# Tuning an antibody Fv against a Clostridium DUF4830 domain-containing protein

Target sequence: MLEKNKLYGGTKTIPYQQAWSVQTMKPDKYFGKEITVYGFTVKNHPMQKVDKNAKDGVNVYVMLSEGNIIGGYSYPNADVVGAFSSIDGKTLEEVTGLSYKEWKDNWKNKYSN

Starting Fv, numbered sequentially along each chain: VH: QVQLQESGAELVRPGASVKLSCKASGYTFTDNSINWVKQRPGQGLEWIGNIRLSSGSTNYNQKFKDKATLTVDKSSNTAYIQLSSPTSEDSAVYYCTRASYAAVYWGQGTTLTVSA VL: DIQLTQSPALMSASPGEKVTMTCSASSSVQYMYWYQQKPRSSPKPWIYLGYSSASGVPARFSGSGSGTSYSLTISSMEAEDAATYYCQQGYDLPLTFGGGTKLELK

Backbone model:
């Protein structure tokens, strides 16, 4: 089902950080700009082969700024909590080569001031 | 901005059914679950279960399956917990929380007292 | 069900002391969450994903750990840090909380 929303809260919020944590593009030029997210639940997603919580599908979000696709993220369609994956189901470590702690420390040092 | 507004404190007699509410406002990035958490005086936190606002689909902690019934009114964005046959063991603060996958928000809690 | 055991249940610290409390899971969880609760208040999200501080959490707080063993550390105790801290796993249903660590100012 299609869902439309905005990516709120800026660099200090967890959902915003999580969305950017799994992109290859740097977030800097989008600070202060509205980011729209379109979400839907899919089946036959790569995450379903590796994550037990994805058996009922995967929620996928496409990120847009000024009408252009700038990224995306995904997570299991389940009533649990966790970290976002890339749109094709890769972890933060697979995308960045960093642990969550390393990534978070870099984010804090560079953006949260 | 996400806000959860819980109903006011309740004082009930044993056996009198009680229904607590949690009105959600503000949008998050995702479909939302409302979780219910129980905390007895001086005790820790217990997860009762959750309900999806969009579908009414529920998950229950087995311990509470025969005690609690979770429902939702989608038009008012309000979740409910109904406690059957309350006893003094049900006297507690009941919190609702709103979970999107990466973030959790808490209501202020509703105190329920079941007087003997 | 994944059981979470917090240690110690009760501890005291003087201002300036380093504080470390632990949360052990009965099986591996992907991430741990921490809450701070003061009397007559709802729990507040404190640490997300084992190490990401919630907005407004002082820099002296940090989280660490993985798998079955997680810790919350206060590098230098302050009076306002006296509270009860709960860990929570969100990996598997039913969602479960630890029993809490009550931290008192000495």

All structures and outcomes here are predicted rather than measured, and real binding may differ.

## Round 1

Light-chain Y31 in CDR-L1 rests against target G82, A83 and Y100. Does binding rise after the replacement Y31M?

No, predicted binding stays about flat, and the starting design remains the incumbent. Methionine only grazes target Y100, suggesting that the ring's contacts add little.

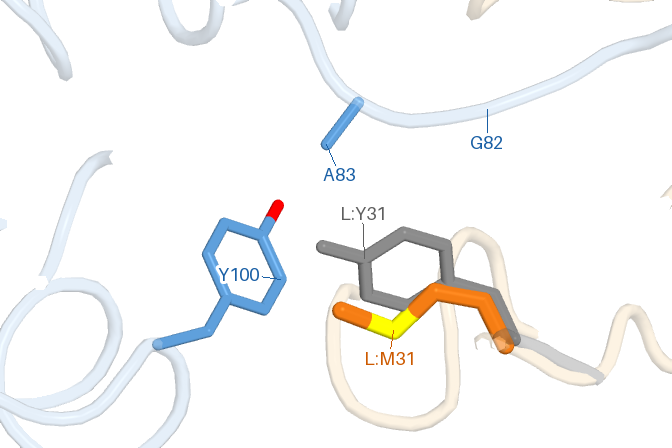
Light-chain Y31M, old side chain gray and new orange, with target G82, A83 and Y100 in blue. Here and below, any dashes link polar atoms that lie close in one sampled model; only those that persist from model to model count as bonds in the text.

## Round 2

Light-chain S52 in CDR-L2 touches target K104, while light-chain Y91 in CDR-L3 meets target K52 and N53. Are S52D and Y91D together likely to harm binding?

Yes, the predicted harm is large. The pose shifts, and light-chain D52 forms a salt bridge with target K104, but heavy-chain T28 and N59 lose hydrogen bonds. Those losses may outweigh the new charge pair.

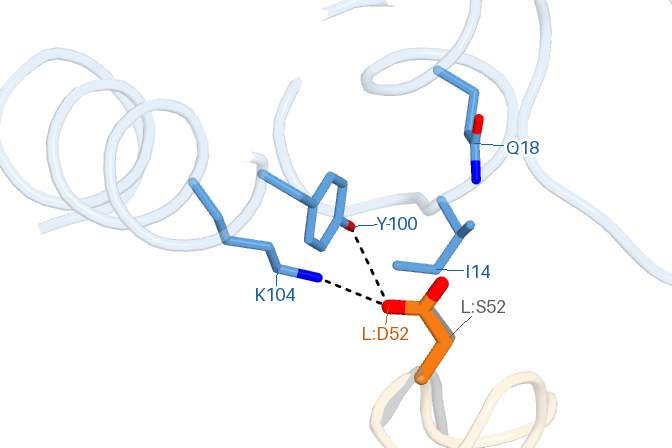
Light-chain S52D with target I14, Q18, Y100 and K104, the old binder overlaid on the new pose.

## Round 3

Light-chain D92 in CDR-L3 forms a salt bridge with target K52. How does D92N affect recognition?

Predicted recognition improves greatly, making this the incumbent. Asparagine hardly reaches target K52, but light-chain Y91 gains a hydrogen bond to target D51, and heavy-chain Y101 gains one to target A83's backbone. Removing a negative charge near target D51 may help these neighbours settle.

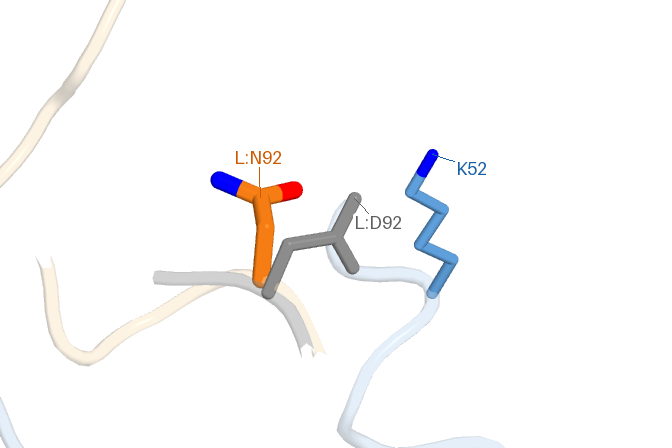
Light-chain D92N with target K52.

## Round 4

Light-chain framework Y48 lies against target I14, and light-chain N92 skims target K52. Is Y48V with N92R an upgrade?

No, it is a large predicted downgrade. Valine scarcely reaches target I14, while arginine hydrogen-bonds to target N53 but sits near the positive K52. Lost packing, repulsion or both could be responsible.

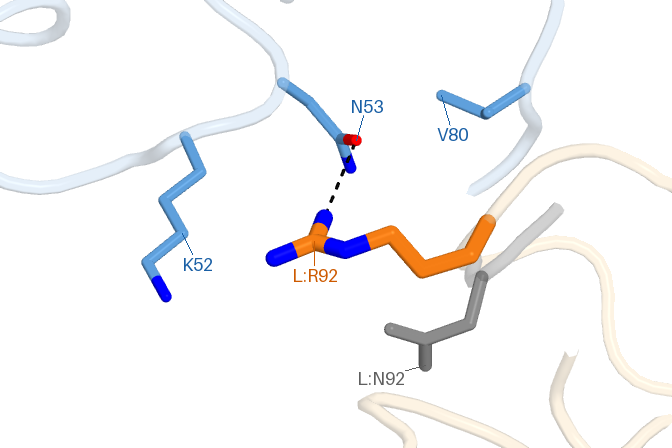
Light-chain N92R with target K52, N53 and V80.

## Round 5

Heavy-chain A103 in CDR-H3 sits against target P15. Does binding rise after A103L?

No, predicted binding falls sharply. Leucine leaves target P15 and only brushes V81, while heavy-chain Y101 and A102 also lose contacts. The added bulk probably displaces the loop.

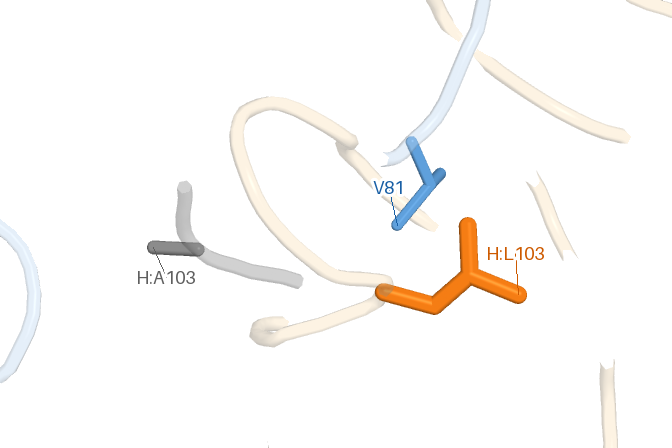
Heavy-chain A103L with target V81, the old binder overlaid on the new pose.

## Round 6

Light-chain Y91 hydrogen-bonds to target D51 and N53 and touches P76, V80 and G82. Is Y91D alone likely to be harmful?

Yes, severe harm is predicted. Aspartate keeps only faint contact with target N53 and V80. A short acid seems a poor substitute for a ring beside target D51, which may also help explain round 2.

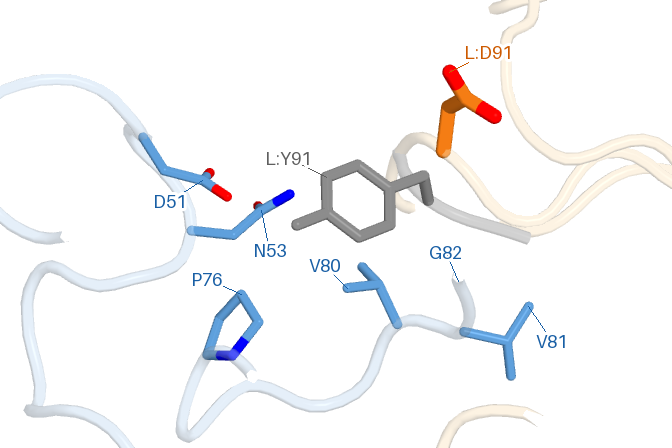
Light-chain Y91D with target D51, N53, P76 and V80–G82.

## Round 7

Light-chain Y33 in CDR-L1 leans on target V81 and hydrogen-bonds to the G82 backbone. What does Y33G do to recognition?

Predicted recognition suffers. Glycine makes no lasting target contact, so the lost packing and hydrogen bond are the likely cause.

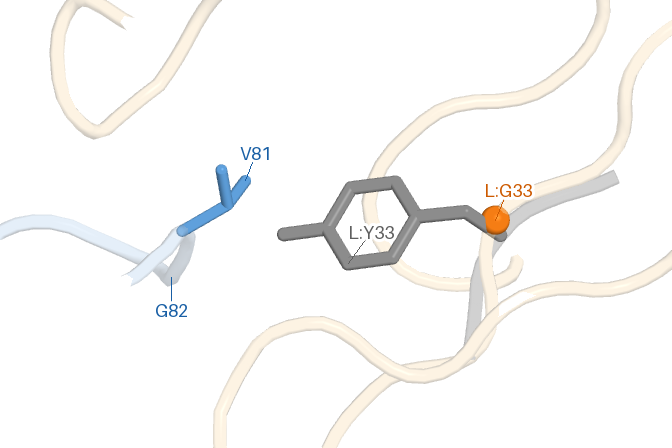
Light-chain Y33G with target V81 and G82.

## Round 8

Heavy-chain T30 in CDR-H1 grazes target E3, Y61 and Y75, and light-chain Y31 covers target G82 and A83. Does T30V with Y31S improve on the incumbent?

No, it is a predicted downgrade. Valine settles against target Y61 and Y75 and bonds through its backbone to E3. Serine trades the ring's packing for a hydrogen bond to target V81's backbone. These contacts do not clearly explain the decline.

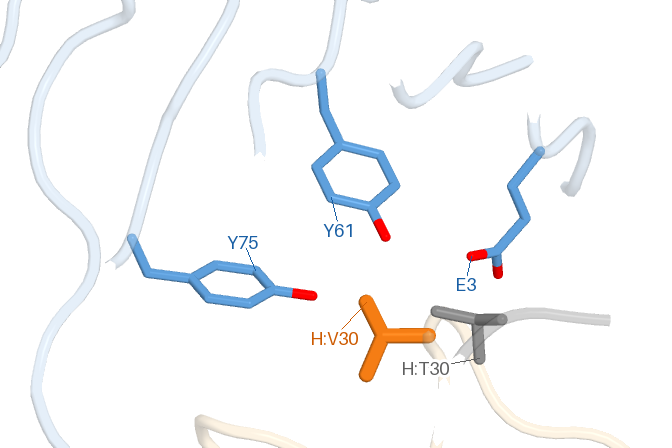
Heavy-chain T30V with target E3, Y61 and Y75.

## Round 9

Heavy-chain A102 in CDR-H3 touches target Q18 and F84, and light-chain Y48 touches target I14. Does binding rise after A102D with Y48L?

No, computed binding drops steeply. Leucine still meets target I14, but aspartate shifts to target P15, and heavy-chain Y101 loses its hydrogen bonds to target G82 and A83. Charge may suit this largely nonpolar patch poorly, though either replacement could contribute.

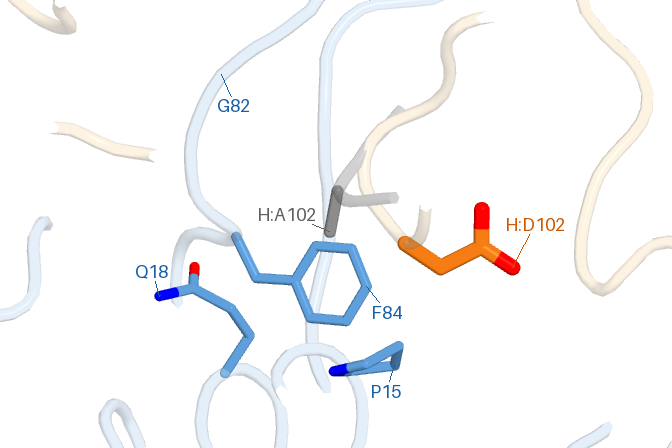
Heavy-chain A102D with target P15, Q18, G82 and F84.

## Round 10

Light-chain G90 in CDR-L3 shares a backbone hydrogen bond with target V81. Is G90R likely to hurt binding?

Yes, a large loss is expected. The bond survives and arginine presses against target V81, but heavy-chain S33 and N50 lose contacts with target D79. The added side chain probably crowds the site.

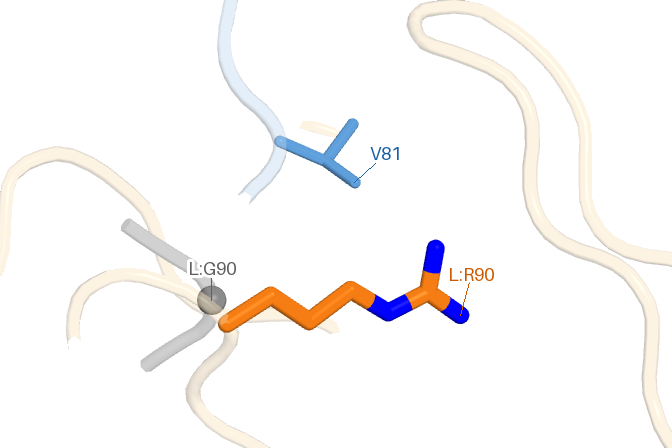
Light-chain G90R with target V81.

## Round 11

Light-chain Y51 in CDR-L2 lies along target Y100 and K101, and light-chain G90 bonds to target V81. How does recognition respond to Y51F with G90N?

Modelled recognition suffers badly. Both positions keep their contacts, and asparagine adds packing against target V81. Heavy-chain contacts with target D79 disappear as in round 10, again suggesting crowding, although Y51F is not tested alone.

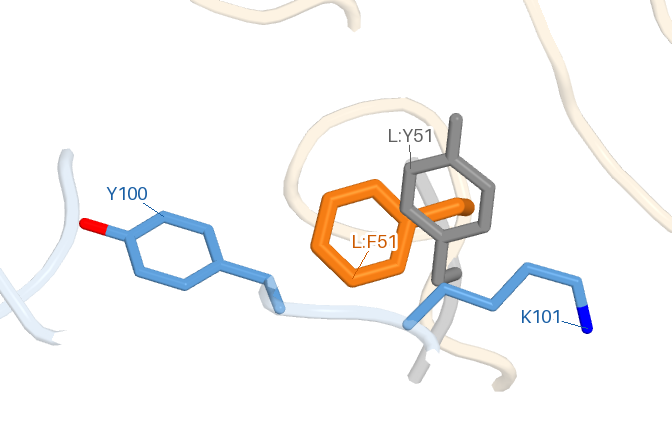
Light-chain Y51F with target Y100 and K101.

## Round 12

Heavy-chain Y101 in CDR-H3 nestles among target Y75, P76 and V80–F84, hydrogen-bonding to the G82 and A83 backbones. Is Y101F an upgrade?

No, it is predicted to be a sideways move, so the incumbent stays. Phenylalanine keeps all these contacts except the bond to target A83, implying that the ring matters more than its hydroxyl.

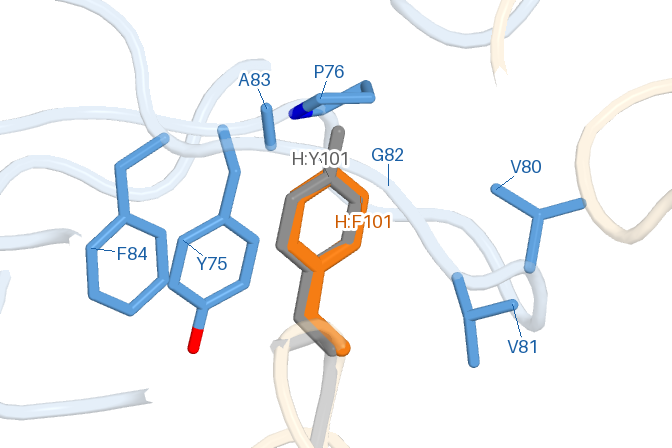
Heavy-chain Y101F with target Y75, P76 and V80–F84.

## Round 13

Heavy-chain R52 in CDR-H2 hydrogen-bonds to target N77 and forms a salt bridge with D79, while light-chain Y33 holds target V81 and G82. Does binding rise after R52F with Y33L?

No, predicted binding falls a long way. Phenylalanine only skims target A78 and D79, and leucine touches target V81 without bonding to G82. Losing polar interactions at either site could explain this.

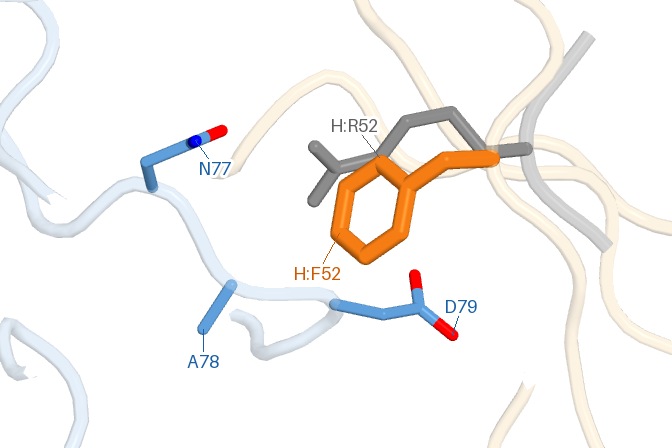
Heavy-chain R52F with target N77, A78 and D79.

## Round 14

Light-chain Y48 rests against target I14. Is Y48F likely to be harmful?

Yes, binding is expected to weaken. Phenylalanine still meets target I14. Heavy-chain Q1 loses target Y8, but that also happens in the neutral round 12, so the contacts leave the hydroxyl's apparent value unexplained.

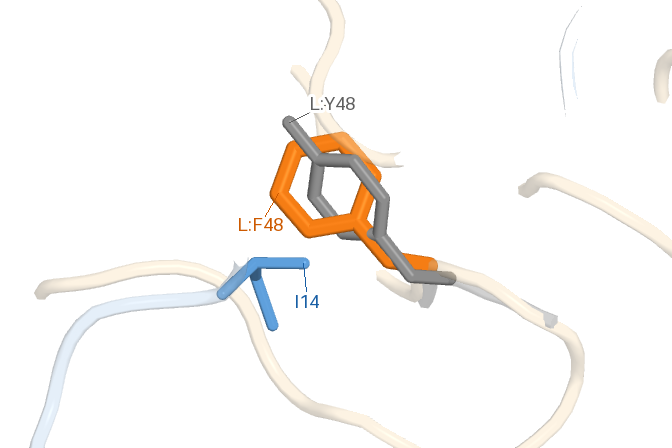
Light-chain Y48F with target I14.

## Round 15

Heavy-chain Y101 sits among target Y75, P76 and V80–F84. What is the effect of Y101W on recognition?

Predicted recognition declines. Tryptophan keeps most of the packing but exchanges the hydrogen bonds to target G82 and A83 for one to the V80 backbone. Since phenylalanine is tolerated, the larger ring probably fits less well.

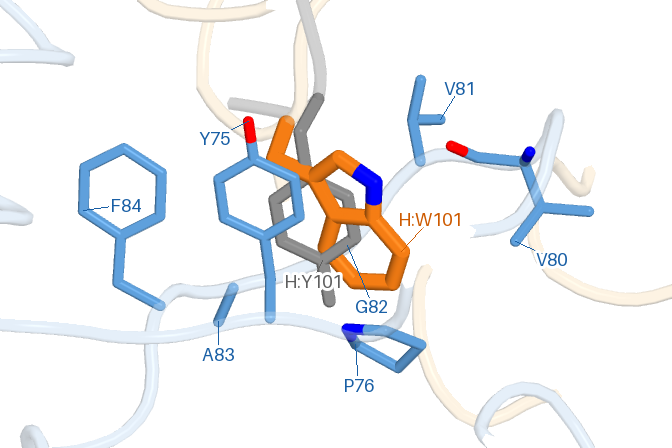
Heavy-chain Y101W with target Y75, P76 and V80–F84.

## Round 16

Heavy-chain A102 touches target Q18 and F84, while light-chain Q30 in CDR-L1 has no stable target contact. Is A102P with Q30K an upgrade?

Yes, it is a predicted upgrade and becomes the incumbent. Proline keeps alanine's contacts and adds target P15, and lysine forms a salt bridge with target D51. Heavy-chain D31 gains backbone hydrogen bonds to target Y61 and Y75, though heavy-chain Y101 loses its bond to target G82. Better nonpolar packing, the charge pair or both may account for the gain.

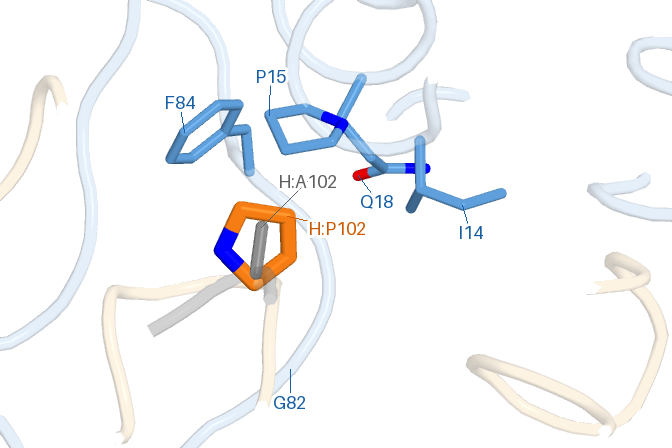
Heavy-chain A102P with target I14, P15, Q18, G82 and F84.

## What the predictions favor

The best design carries light-chain D92N and Q30K with heavy-chain A102P, and its predicted binding is far better than the starting design's.

Final sequence: VH: QVQLQESGAELVRPGASVKLSCKASGYTFTDNSINWVKQRPGQGLEWIGNIRLSSGSTNYNQKFKDKATLTVDKSSNTAYIQLSSPTSEDSAVYYCTRASYPAVYWGQGTTLTVSA VL: DIQLTQSPALMSASPGEKVTMTCSASSSVKYMYWYQQKPRSSPKPWIYLGYSSASGVPARFSGSGSGTSYSLTISSMEAEDAATYYCQQGYNLPLTFGGGTKLELK

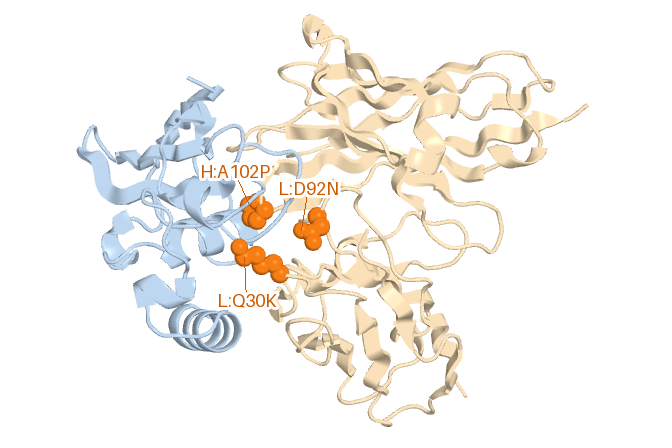
The final complex, target pale blue and binder pale orange, with side chains changed from the start as orange spheres.

The predictions favor a close grip on the target's N77–F84 loop. That means tyrosine or phenylalanine at heavy-chain 101, tyrosines at light-chain 33 and 91, and probably arginine at heavy-chain 52 facing target D79.

Around this core, they favor tyrosine at light-chain 48 and neutral asparagine at light-chain 92. Proline at heavy-chain 102 and lysine at light-chain 30 are favored as a pair, and light-chain 31 tolerates methionine.

They argue against adding bulk at light-chain G90 or heavy-chain A103, enlarging heavy-chain 101 to tryptophan, or placing aspartate at light-chain 91 beside target D51.